Client: The target is a bacterial mRNA interferase: MRTSIKQGDIYTSDLGTMEGHEQRGFRPVLIMQNNILNIHLNTIIIAPLTSNLSTKDALTTYFLPKTSHQLQKDSVILLHQIRGIDKTRLRKKIARIGDKEFAHIRKQLSLIFWNI

The starting nanobody, numbered sequentially along its chain, is: EVQLVESGGGLVQPGGSLTLSCAASGFTFSDYHMAWYRQAPGKKRELVAGILTFGNTDYMDSVKGRFTISRDNAKNSVYLQMNSLRAEDTAVYYCAAVAISLSQRDYWGQGTLVTVSS

A model of the two together, with the target as the first chain:
């Protein structure tokens, strides 16, 4: 057990195969859950990342330029696809975004959850 | 039409090596995370190794140091170099292309059998 999981970390994950129509497989995810809950819960709230930039300007996504993190490509965070997973599905920390960038993500997320 | 075609499986003695290959067509390969899964008889399918579009790799604990995943975007191919093979590595190995958009489907190959026995 190397490190504690922190909000703003980017991990590889294995979401597995399950019957039904749920998103699956080996994917990078951004840790959305706050650090108090990251210590105390067996589950963790994440948002998937993609290097496909076709949705970078959508209201439900957040563009994350490569200069904002340690990944080698620009990425898009899929905020409308936020979900809880078991912590054991997280594999390897591969990057981290800074607190300033995460504050912008938090603002974008609030727009998704409110009507009107 | 999307296709993933695995090759390179076979019978090998313990301690031996195999290279698995997966040739992809019908999608923009460089936009997909790629992974190798395996399933032994009576067991759940498990992620063996993955390689992201970002280049980052990940391995299950029991294969770290023995297996190496790589991709060649110019050839639309992903590879699994398997060294120091053990009997517990016997399984059908599947290539998987993991969609980077939730509106797209994941794709799986039909599998290639690796048998490690004396």
């Amino acid at each position: 057990m190397r490190t504690s999981i922190k909000q703003g970390d980017i991990y590889t994950s294995d979401l597995g195969t399950m019957e039904g129509h749920e998103q699956r497989g080996f994917r990078p995810v951004l840790i959305m859950q706050n650090n108090i809950l990251n210590i105390h819960l067996n589950t963790i709230i994440i948002a998937p990342l993609t290097s496909n930039l076709s949705t970078k300007d959508a209201l439900t996504t957040y563009f994350l330029p490569k200069t904002s993190h340690q990944l080698q490509k620009d990425s898009v965070i899929l905020l409308h696809q936020i979900r809880g997973i078991d912590k054991t599905r997280l594999r390897k920390k591969i990057a981290r975004i800074g607190d300033k960038e995460f504050a912008h993500i938090r603002k974008q997320l609030s727009l998704i959850f409110w009507n009107i | 039409e999307v296709q993933l075609v695995e090759s390179g499986g076979g019978l090998v003695q313990p301690g031996g090596s195999l290279t698995l290959s997966c040739a992809a067509s019908g999608f923009t390969f460089s936009d997909y995370h790629m992974a190798w899964y395996r399933q032994a008889p009576g067991k759940k399918r498990e992620l063996v190794a993955g390689i992201l579009t970002f280049g980052n790799t990940d391995y299950m604990d029991s294969v770290k140091g023995r297996f190496t995943i790589s991709r060649d975007n110019a050839k639309n191919s992903v590879y699994l170099q398997m060294n120091s093979l053990r009997a517990e590595d016997t399984a059908v190995y599947y290539c998987a292309a993991v969609a980077i958009s939730l509106s797209q489907r994941d794709y799986w190959g039909q599998g290639t059998l690796v048998t490690v026995s004396s």

Consultant: All structures and binding outcomes here are computed predictions, not measurements.

Client: The binder's D106, in CDR3, forms a salt bridge with target R27. Can D106N be regarded as beneficial for engaging the target?

Consultant: Yes, the predicted benefit is large, and this mutant becomes the reference. N106 only grazes target R24 and R27. Binder H33 gains contact with target F26, while binder Y59 loses its backbone hydrogen bond to target R91. These contacts do not readily explain the gain.

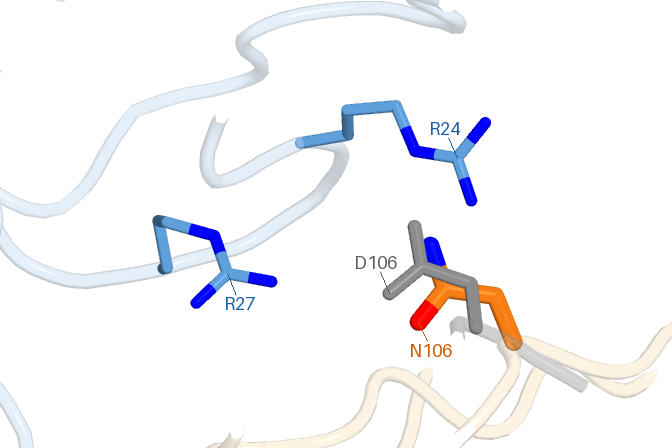
D106N beside target R24 and R27, with the old side chain gray, the new one orange and target residues blue. In every panel, a dashed line is a polar contact in that particular model; a bond that most other predictions lack is treated as absent in the text.

Client: In CDR2, L52 rests against target T12, F26, R27 and P28. In CDR3, I100 touches target N52 and makes a backbone hydrogen bond to T50, while binder S103 has no steady partner. Would L52F+I100S+S103R compromise the binder's hold?

Consultant: Yes, severely, by prediction. No reliable pose emerges, and the reference stays. Phenylalanine may crowd a site that fits leucine, but none of the edits can be singled out.

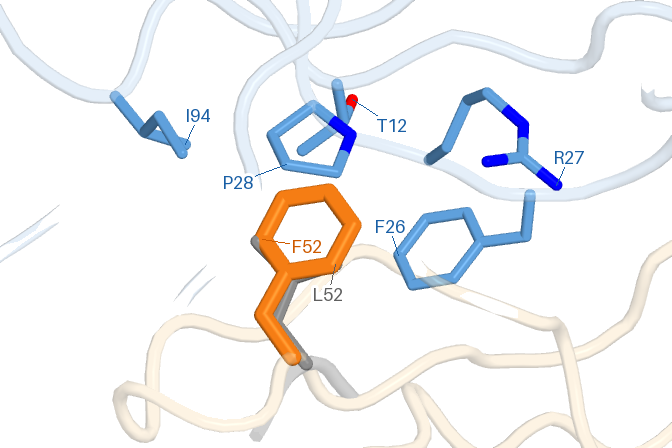
L52F among target T12, F26, R27, P28 and I94.

Client: N56 in CDR2 lies against target I94. Would the N56S mutant outcompete the reference?

Consultant: No, it is expected to lose. S56 hardly reaches I94. Binder F54 picks up that residue but leaves target P28 and S51, and binder T53 loses its hydrogen bond to S51. A shorter side chain may let the loop slip.

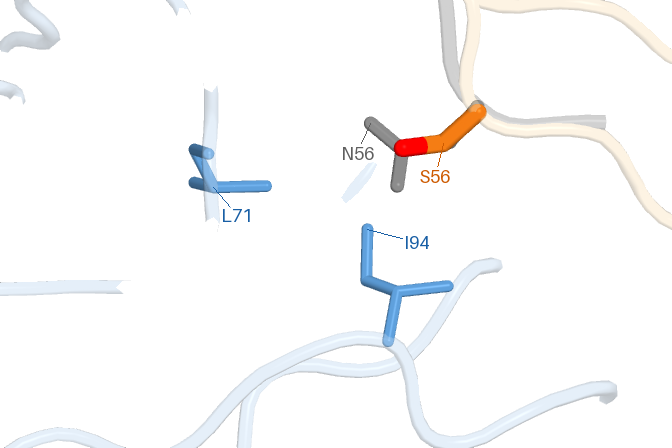
N56S near target L71 and I94.

Client: Is I100L beneficial, given that the binder's isoleucine touches target N52 and bonds through its backbone to T50?

Consultant: No, it is predicted to be detrimental. Leucine keeps the same contacts, so they leave the loss unexplained.

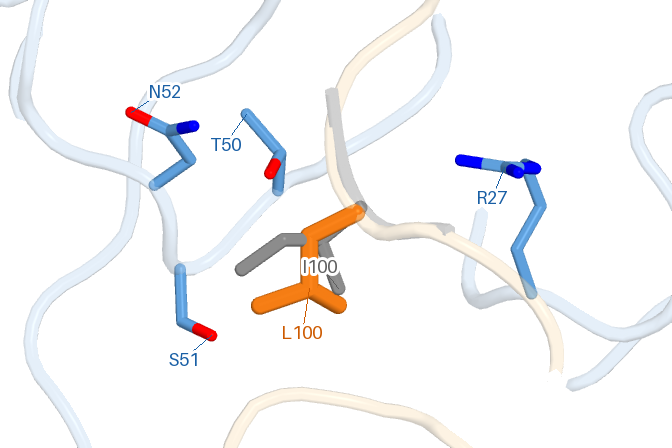
I100L with target R27, T50, S51 and N52.

Client: Back at the binder's N56, next to target I94, would N56Y weaken the hold?

Consultant: Yes, a steep loss is expected, and the binder cannot be placed with confidence. Since serine also falls short, this spot may suit a side chain of about asparagine's size.

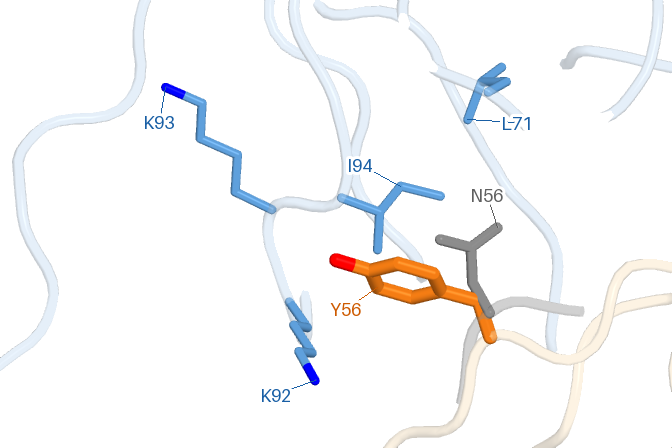
N56Y near target L71, K92, K93 and I94.

Client: In CDR2, T53 hydrogen-bonds to target S51 and, through its backbone, K73. Binder D58 bonds to target T12, touches F26 and forms a salt bridge with R91. In CDR3, L102 meets target Q23. Would T53N+D58K+L102P outcompete the reference?

Consultant: No, it is predicted to lose heavily, with no dependable pose. Lysine could repel target R91 and proline could distort CDR3, but the effects of the three edits cannot be separated.

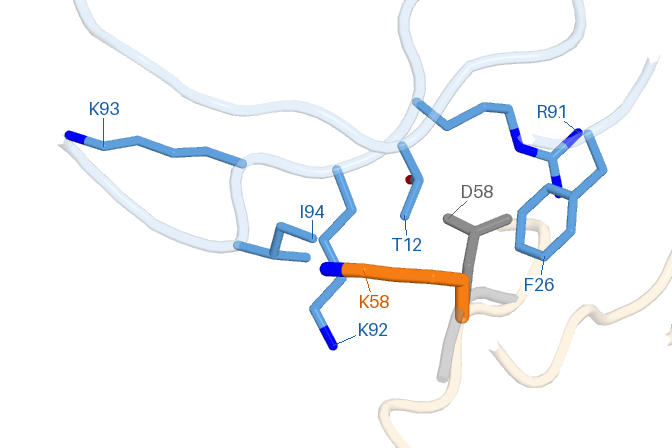
D58K, laid onto the earlier design's pose, with target T12, F26, R91 and K92.

Client: Can L102F alone, replacing the binder leucine that meets target Q23, be considered beneficial?

Consultant: No, it is computed to be strongly detrimental, and its placement is uncertain. A rigid aromatic ring may not fit where leucine does.

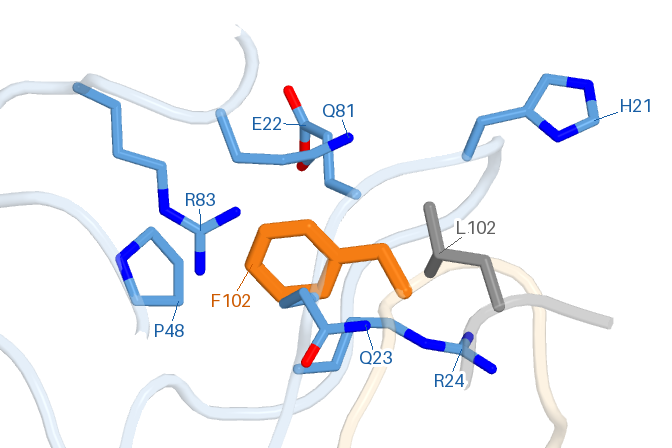
L102F, laid onto the earlier design's pose, with target Q23, R24, P48, Q81 and R83.

Client: In CDR3, I100 contacts target T50 and N52, S101 skims target Q23 and N52, and N106 skims target R24 and R27. Would I100Q+S101D+N106D compromise the hold?

Consultant: Unlikely; the hold is predicted to tighten, and this mutant becomes the reference. Q100 hydrogen-bonds to target T50 and S51, including the S51 backbone. D101 lightly touches target Q81, and the restored D106 meets target M18 and forms a salt bridge with R24. Binder Y59 regains its bond to target R91, although binder L47 loses one there.

Glutamine's amide plausibly suits this hydroxyl-bearing target loop, but the credit belongs to the edits together. The return of aspartate at 106 is not shown to help by itself.

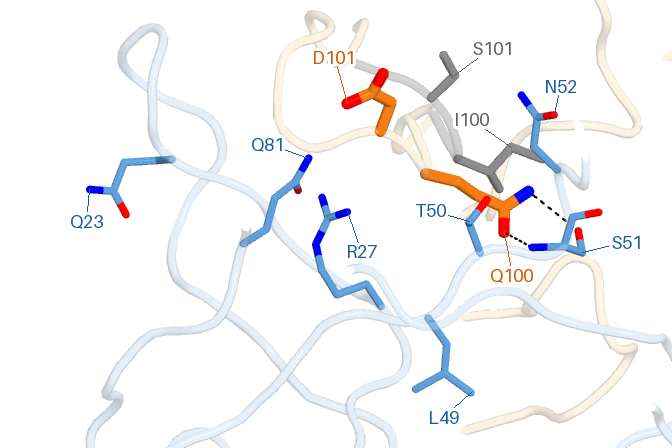
I100Q and S101D with target Q23, T50, S51, N52 and Q81.

Client: Binder T53 still bonds to target S51 and K73. Would T53Q outcompete this reference?

Consultant: No, it is expected to fall far behind, with no convincing pose. Glutamine may be too long for the close hydrogen bond that threonine makes.

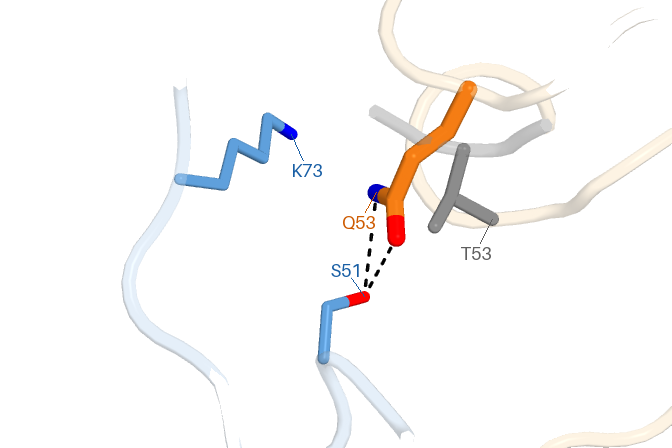
T53Q beside target S51 and K73.

Client: At the same binder position, facing target S51 and K73, does T53S count as beneficial?

Consultant: No, it is detrimental in the predictions. Serine keeps the backbone bond to K73 but loses the bond to S51, and new CDR3 contacts with target E22, Q23 and N52 do not compensate. Threonine's methyl group may help aim its hydroxyl, so shape would matter as well as length.

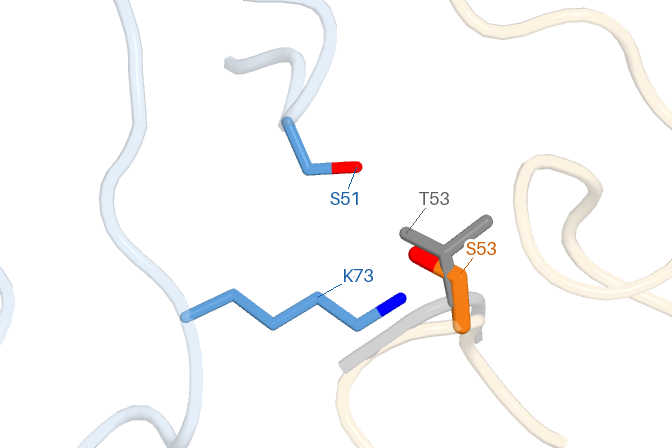
T53S beside target S51 and K73.

Client: Binder L52 touches target T12, F26, R27 and P28; binder Q100 bonds to target T50 and S51; binder D106 engages target M18 and R24. Would L52F+Q100T+D106N loosen the hold?

Consultant: Yes, the predicted loss is large, and no trustworthy pose appears. Both mutants containing L52F fare badly, which hints at crowding, though neither isolates that edit.

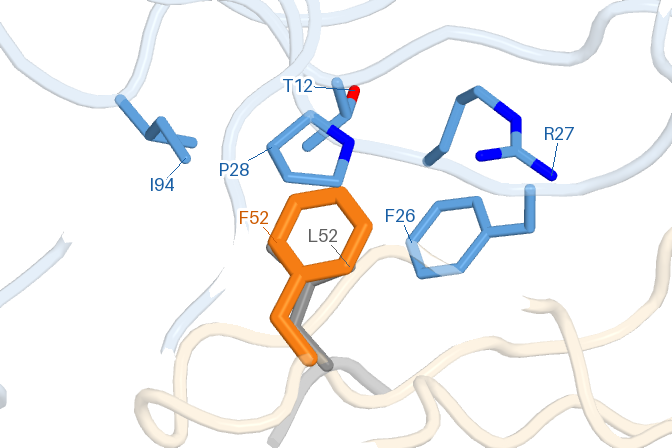
L52F surrounded by target T12, F26, R27, P28 and I94.

Client: F54 in CDR2 nestles among target P28, S51, L71, K73 and S75. Would F54R outcompete the reference?

Consultant: No, it is predicted to lose by a wide margin, without a settled pose. The site probably favors a flat, nonpolar ring, and arginine would also bring positive charge near target K73.

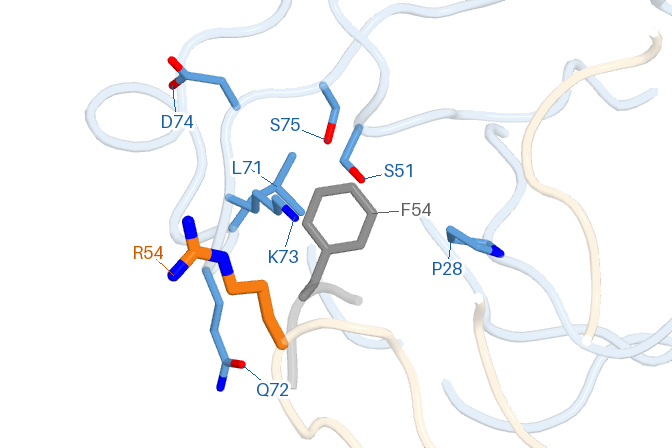
F54R among target P28, S51, L71, K73 and S75.

Client: V98 in CDR3 touches target M18. Can V98S be regarded as beneficial?

Consultant: Yes, modelled binding improves, making this mutant the reference. S98 hydrogen-bonds to the backbone of target F26. The binder's framework residue Y37 gains bonds to that backbone and to target D14, although binder Q100 loses its bond to target T50. A small hydroxyl side chain likely suits the exposed backbone of this strand, which valine's side chain cannot bond to.

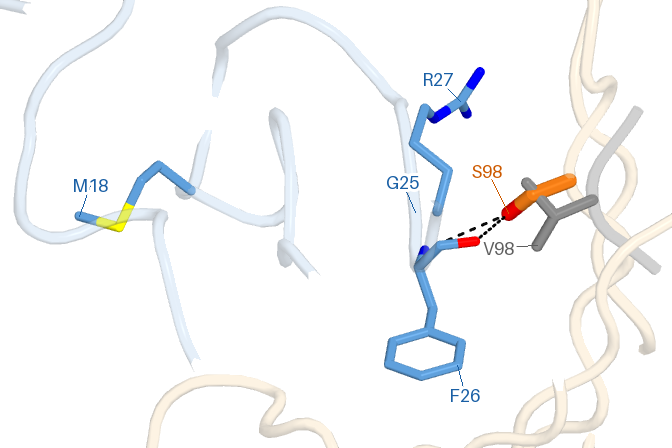
V98S with target M18, G25, F26 and R27.

Client: H33 in CDR1 leans on target R27 and P28. Would H33W compromise the hold?

Consultant: Yes, the expected damage is large. Tryptophan keeps those contacts and reaches target T50, but binder L52 loses target R27, binder F54 loses target S51, and binder D101 loses target L78. The larger ring may displace its neighbors.

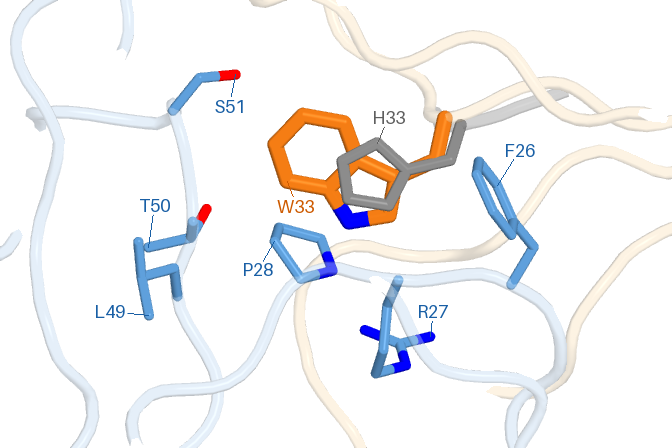
H33W with target F26, R27, P28 and T50.

Client: A35, also in CDR1, sits against target F26. Would A35L beat the reference for the target?

Consultant: No, it is predicted to do far worse. Leucine still touches F26, but binder Y37 loses its bonds to target D14 and the F26 backbone. The added bulk seems to push the tyrosine away from its partners.

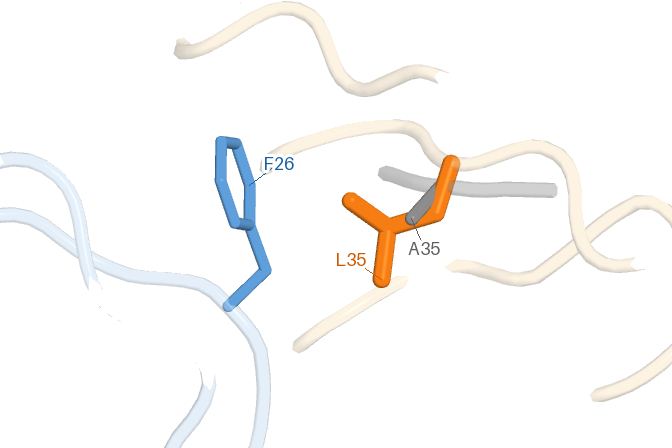
A35L beside target F26.

Client: In the reference, CDR3's D101 contacts target L78 and hydrogen-bonds to Q81. Is D101T beneficial for engagement?

Consultant: No, it is computed to be highly detrimental. Threonine touches target N52 instead, while binder L102 loses its backbone bond to target R24 and its contact with R27. Aspartate's bond to Q81 may keep this stretch of CDR3 in position.

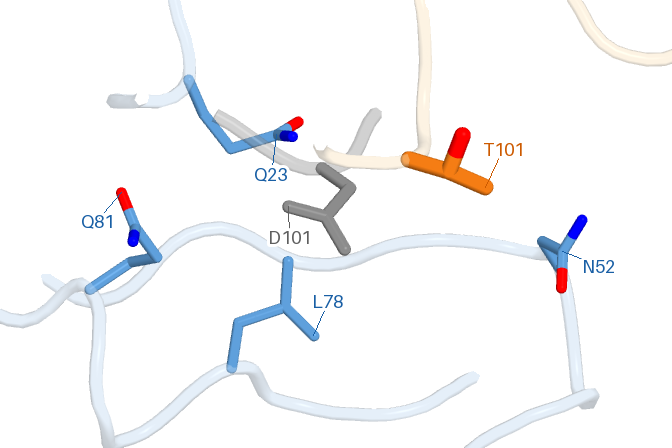
D101T with target Q23, N52, L78 and Q81.

Client: The binder's F54 ring lies among target P28, S51, L71, K73 and S75. Would F54S weaken the hold?

Consultant: Yes, a sharp weakening is predicted. Serine touches only target Q72, and binder T53 loses its backbone bond to target K73. Together with F54R, this suggests that the site needs both bulk and nonpolar character.

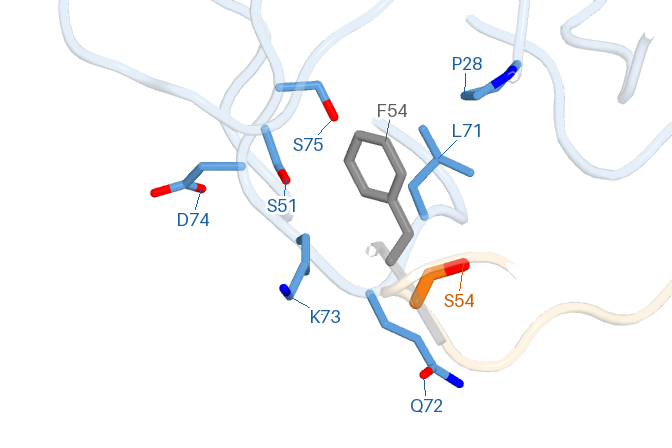
F54S with target P28, S51, L71, Q72, K73 and S75.

Client: Which design comes out best overall?

Consultant: The one carrying V98S+I100Q+S101D, with position 106 back at its starting aspartate. It is predicted to bind far better than the start, with a confidently modelled interface: EVQLVESGGGLVQPGGSLTLSCAASGFTFSDYHMAWYRQAPGKKRELVAGILTFGNTDYMDSVKGRFTISRDNAKNSVYLQMNSLRAEDTAVYYCAASAQDLSQRDYWGQGTLVTVSS

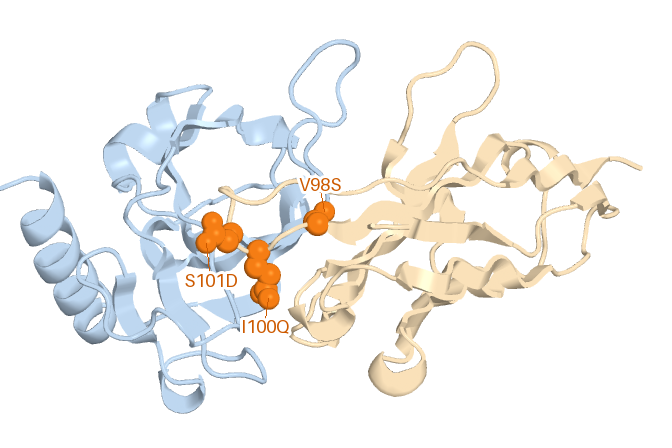
The whole final complex, with the target pale blue, the binder pale orange and side chains that differ from the start as orange spheres.

Client: What does this target want from a binder?

Consultant: The predictions favor a close fit around the target strand from F26 to P28. On the binder, that means histidine at 33, a small alanine at 35, probably leucine at 52, and S98 and Y37 offering hydroxyls to the target backbone.

In CDR2, they favor T53 for bonding to target S51, F54 for filling the site by target P28 and L71, and a medium-sized N56 beside target I94. Binder D58 pairs with target R91, though its contribution is not isolated.

In CDR3, they favor polar partners for the target's loops: Q100 at target S51 and D101 at target Q81, with leucine kept at 102. Binder D106 pairs with target R24 and R27 in the best design, but asparagine does far better in the starting one, so that choice may depend on its neighbors.

They argue against extra bulk at binder positions 33, 35, 53, 56 and 102, against trimming 53, 54 or 56 to serine, and against arginine at 54 or threonine at 101.